Substitutions in a nanobody against a bacterial response regulator receiver protein

The target, a bacterial response regulator receiver protein: MRKILIIDDSLYQRRSIRKILSQKPYEIQEATNGREGLEMLKSYQPDCVILDILMPDMDGLAFLATTQKQGETTPIIVLTADIQETTRRECQRLGASAIEYKPLSPLDSEKFLEMVERIIQSKGGAST

The starting nanobody, numbered sequentially along its chain: EVQLVESGGGLVQAGGSLRLSCVASGIIVEDEVMAWYRQPPGNERDWVATIYEEYISYADSVKGRFTVSRDNAKNTLYLQMNSLEPEDTATYYCWDMTKGIWGQGTLVTVSS

All structures and outcomes here come from computational prediction of the binding interface, not from measurement.

The first candidate makes Y52L in the nanobody's CDR2, along with S57T. Y52 lies against the target's A62, A65 and L94 and hydrogen-bonds to E90, while S57 touches the target's D59. Predicted binding is much weaker, with no reliable binding geometry. Leucine lacks both the ring and the hydroxyl, a plausible cost, but threonine may contribute too.

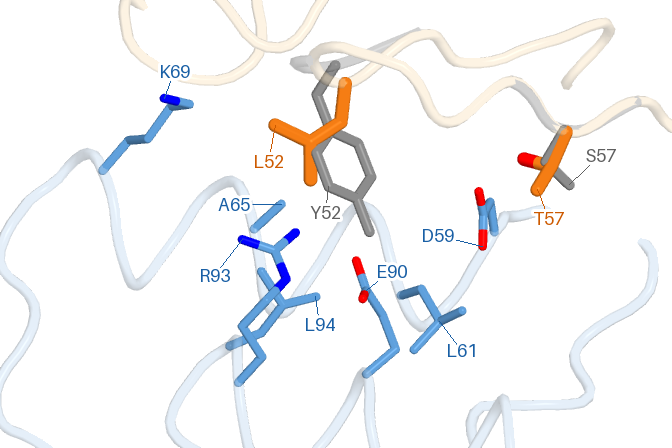
Y52L and S57T laid onto the earlier pose near target D59, A65, E90 and L94, with old side chains gray, new ones orange and target residues blue. Each close-up shows one of several predicted models, with close polar atoms joined by dashes; the discussion ignores those that don't recur across predictions.

Y52F removes only the hydroxyl that reaches the target's E90. Predicted affinity falls. The ring sits against target L61, A62 and A65, but no longer L94. The binder's Y55 switches its hydrogen bond from D59 to E90, and the binder's E53 comes close to that same acid, suggesting that the hydroxyl helps hold CDR2 in register.

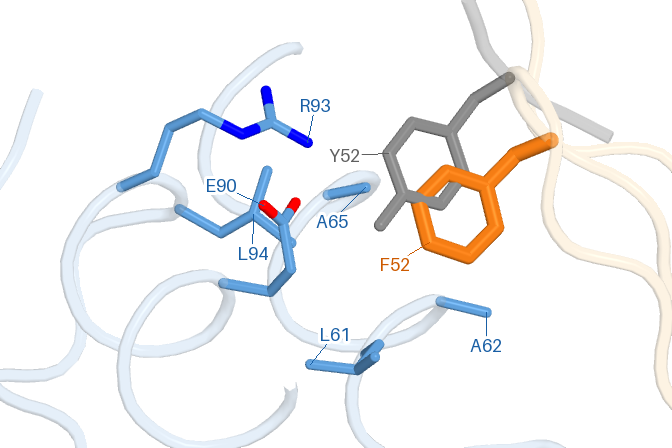
Y52F with target L61, A62, A65, E90 and L94.

Next come V33A in CDR1 and T98S in CDR3. V33 rests on the target's A62, A65 and K69; T98 also touches K69, and its backbone hydrogen-bonds to Q70. Predicted affinity drops sharply, and the complex is too uncertain to read. Both substitutions trim carbon from around K69, which may leave that patch poorly covered.

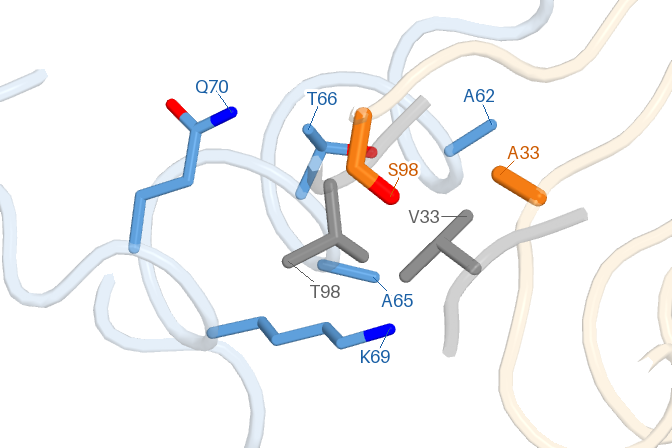
V33A and T98S with target A62, A65, K69 and Q70.

Another candidate combines E53D, at the CDR2 residue salt-bridged to target R93, with T98R, beside target K69 and Q70. Binding is predicted to be far weaker. No dependable pose emerges; a long cation next to K69 could be unfavorable, though this pair alone cannot assign the loss.

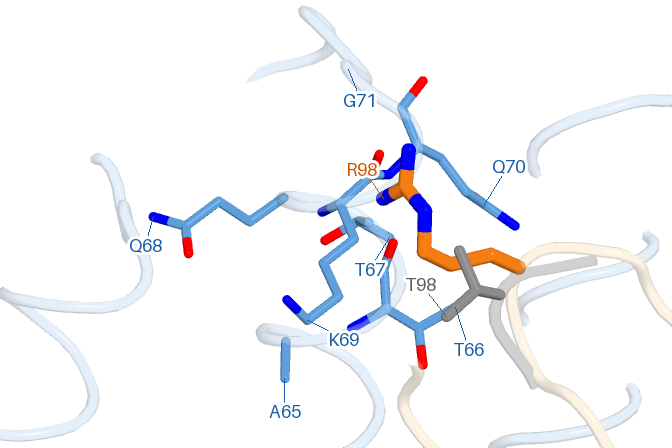
T98R laid onto the earlier pose near target T66, K69 and Q70.

M97P and T98L change adjacent CDR3 residues, the methionine lying across target M58, A62 and T66 and the threonine against K69. The result is a large fall in predicted affinity, without a settled pose. Proline might restrict the loop and give up methionine's reach, while leucine might fit poorly next door.

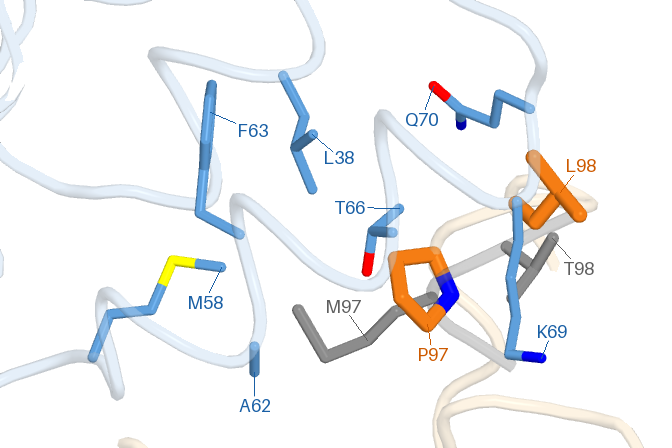
M97P and T98L laid onto the earlier pose near target M58, A62, T66 and K69.

V33A is now tried alone, shortening the side chain that meets target A62, A65 and K69. Predicted binding is much weaker, and the nanobody has no convincing placement. Valine's two methyl groups probably fill space against the helix. This substitution could account for the earlier loss with T98S, leaving serine's own effect unknown.

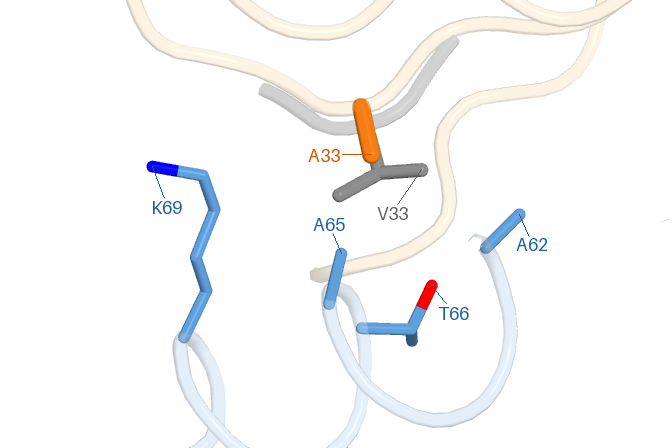
V33A laid onto the earlier pose near target A62, A65, T66 and K69.

S57F and T98I put larger hydrophobic groups where the binder touches target D59 and K69, respectively. Predicted affinity falls steeply, with no trustworthy contacts to inspect. A phenyl ring seems a poor neighbor for an aspartate, but its effect cannot be separated from the isoleucine's.

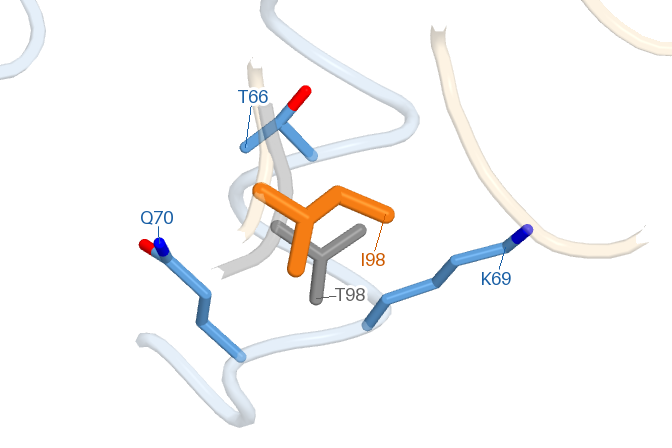
T98I with target T66, K69 and Q70.

E53D by itself shortens the acid paired with target R93 by one methylene. Predicted binding is stronger, and this candidate becomes the reference. D53 bridges to both K69 and R93, and the binder's Y52 adds contact with target L61. The shorter side chain apparently places its charge where two cations can share it, which also points to T98R as the problem in the earlier pair.

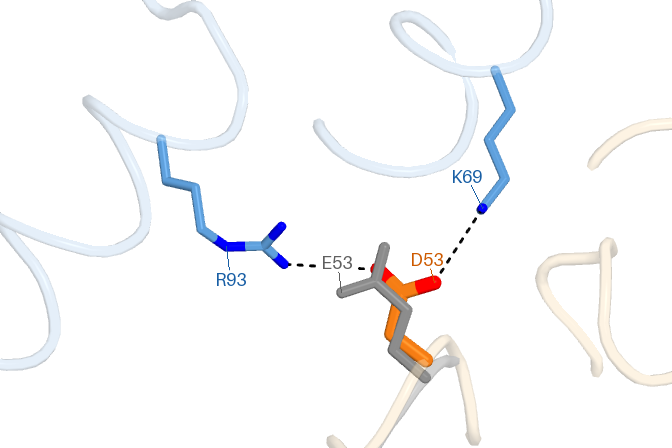
E53D with target K69 and R93.

Y52F returns on this background, where the tyrosine covers target L61, A62, A65 and L94 and hydrogen-bonds to E90. Predicted affinity falls a long way. Phenylalanine keeps all four nonpolar contacts, which implicates the missing hydroxyl. The binder's Y55 again abandons D59 for E90, and its framework Y37 loses a hydrogen bond to the backbone of target D57.

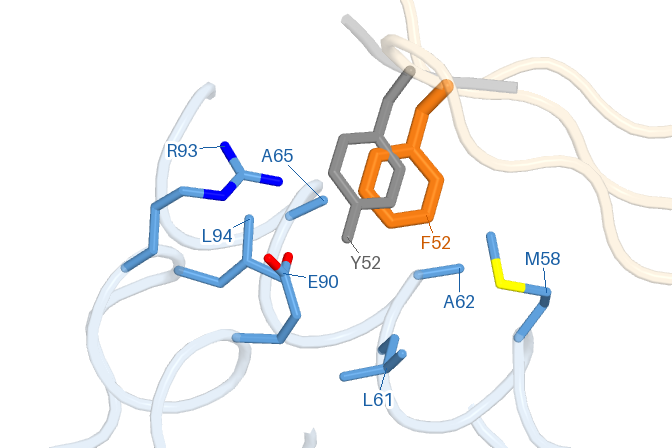
Y52F with target L61, A62, A65, E90 and L94.

Y52T replaces that same tyrosine, while M97V replaces the methionine, here touching target M58 and A62. The pair gives much weaker predicted binding and no credible pose. Threonine's hydroxyl is probably too close to the backbone to reach E90, and valine is shorter than methionine, so either could be responsible.

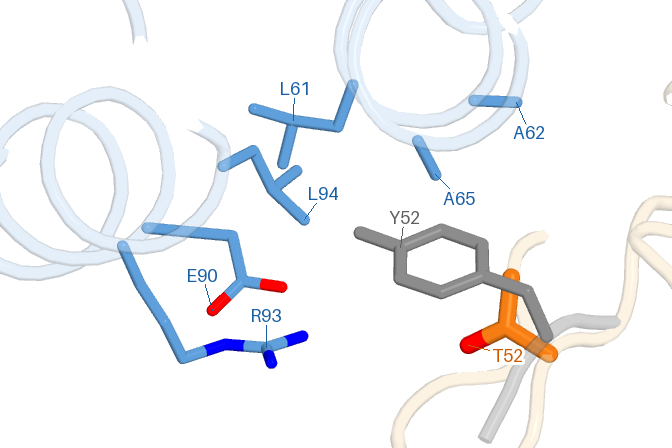
Y52T laid onto the earlier pose near target L61, A65, E90 and L94.

The next candidate pairs E32D, at a CDR1 residue that only grazes target K69, with T98S, which removes a methyl beside that lysine. Predicted affinity is far lower and the binding mode unresolved. Lost packing at position 98 is one possibility, an altered CDR1 shape another.

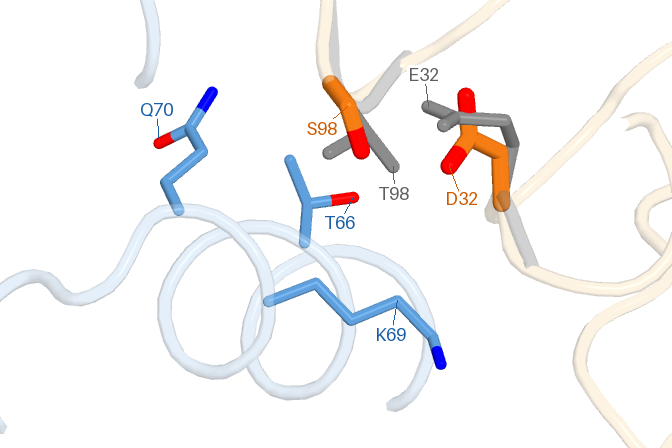
E32D and T98S laid onto the earlier pose near target T66, K69 and Q70.

D31P and V33F both alter CDR1. In the reference D31 just brushes target K69, and V33 nestles against A62, A65, T66 and K69. Predicted binding weakens greatly, leaving no reliable complex. Phenylalanine may be too large for a space that alanine seems to underfill, although proline could also distort the loop.

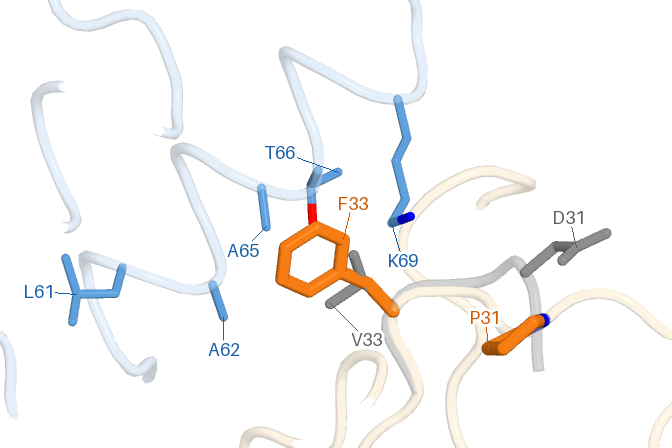
D31P and V33F laid onto the earlier pose near target A62, A65, T66 and K69.

S57L replaces a serine that, in the reference, hydrogen-bonds to target D59. Predicted affinity falls substantially. Leucine touches the aspartate but cannot donate that bond, and the binder's W47 and Y55 both lose contact with D59. Nonpolar bulk appears to disrupt the arrangement around this charge.

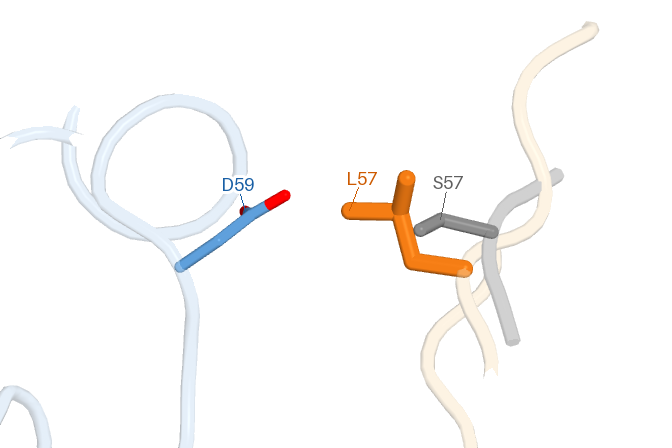
S57L with target D59.

S57Q exchanges the same hydrogen-bonding serine for a longer polar residue. Here predicted binding is much weaker. Glutamine hardly reaches target D59, the binder's Y37 loses its bond to target D57, and its W95 leaves target M58. Polarity is evidently not enough; the donor probably has to be small as well.

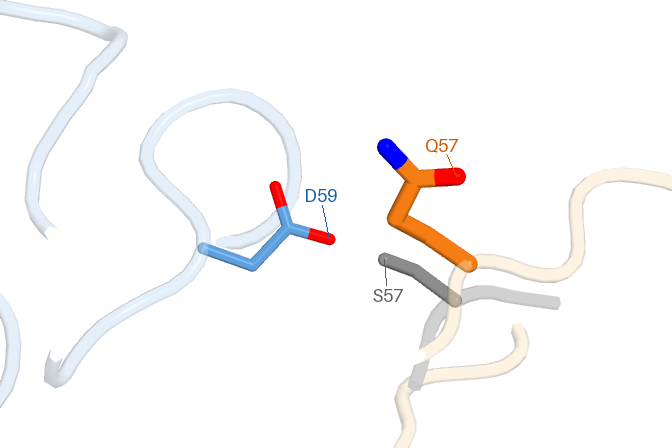
S57Q with target D59.

T98V swaps a hydroxyl for a methyl at the residue that touches target K69 and bonds through its backbone to Q70. Predicted affinity rises, making this the new reference. V98 keeps the backbone bond and packs against T66, K69 and Q70, while the binder's M97 regains T66. Valine likely suits the carbon portions of these side chains without adding bulk. Leucine and isoleucine appeared only in pairs, so their own effects remain uncertain.

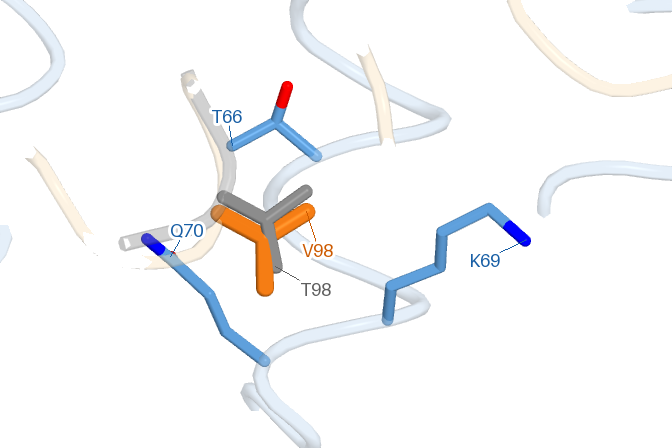
T98V with target T66, K69 and Q70.

I28N changes a CDR1 residue with no persistent target contact, and Y55R changes the CDR2 tyrosine that hydrogen-bonds to target D59 and touches L61. Predicted binding is stronger, and the reference takes both substitutions. N28 stays uninvolved, R55 retains only the L61 contact, and the binder's R45 loses a backbone bond to target R35. Arginine might complement the acidic D59 and E90, but no salt bridge appears, so the contacts do not explain the gain and neither substitution can be credited alone.

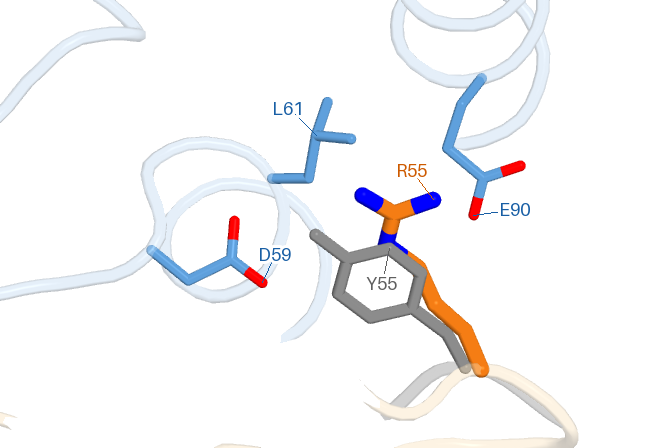
Y55R with target D59, L61 and E90.

The best design overall carries I28N, E53D, Y55R, S57 unchanged and T98V. Its interface is confidently modelled, and its predicted binding is much stronger than that of the starting nanobody: EVQLVESGGGLVQAGGSLRLSCVASGINVEDEVMAWYRQPPGNERDWVATIYDERISYADSVKGRFTVSRDNAKNTLYLQMNSLEPEDTATYYCWDMVKGIWGQGTLVTVSS

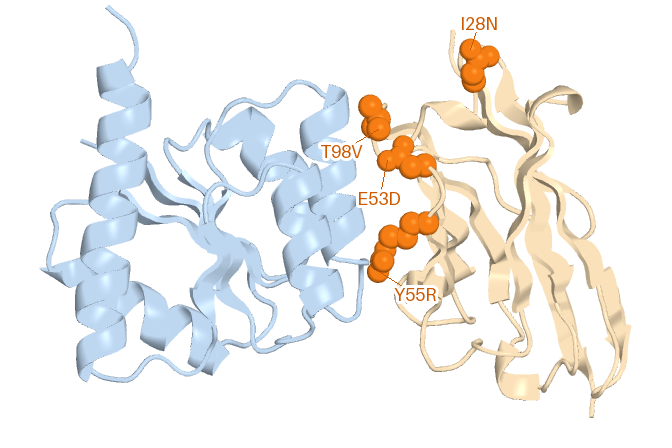
The whole final complex, with the target pale blue, the binder pale orange and side chains that differ from the start as orange spheres.

Against this target, the predictions favor closely fitted nonpolar side chains on the helical face from L61 to Q70. On the binder, that means valine at 33 and 98, with M97 retained across target M58, A62 and T66. Framework residues extend the interface, W47 over target D57 to D59, and W95 and W102 against R35, though none is varied here.

The surrounding charges appear to need precisely placed partners: tyrosine at binder position 52, its ring on the nonpolar patch and its hydroxyl at E90; aspartate at 53, between K69 and R93; and serine at 57, bonded to D59. Position 55 accepts arginine, at least alongside N28. The predictions argue against removing the Y52 hydroxyl, shrinking V33, enlarging S57 to leucine or glutamine, and placing arginine at 98 beside the target's K69.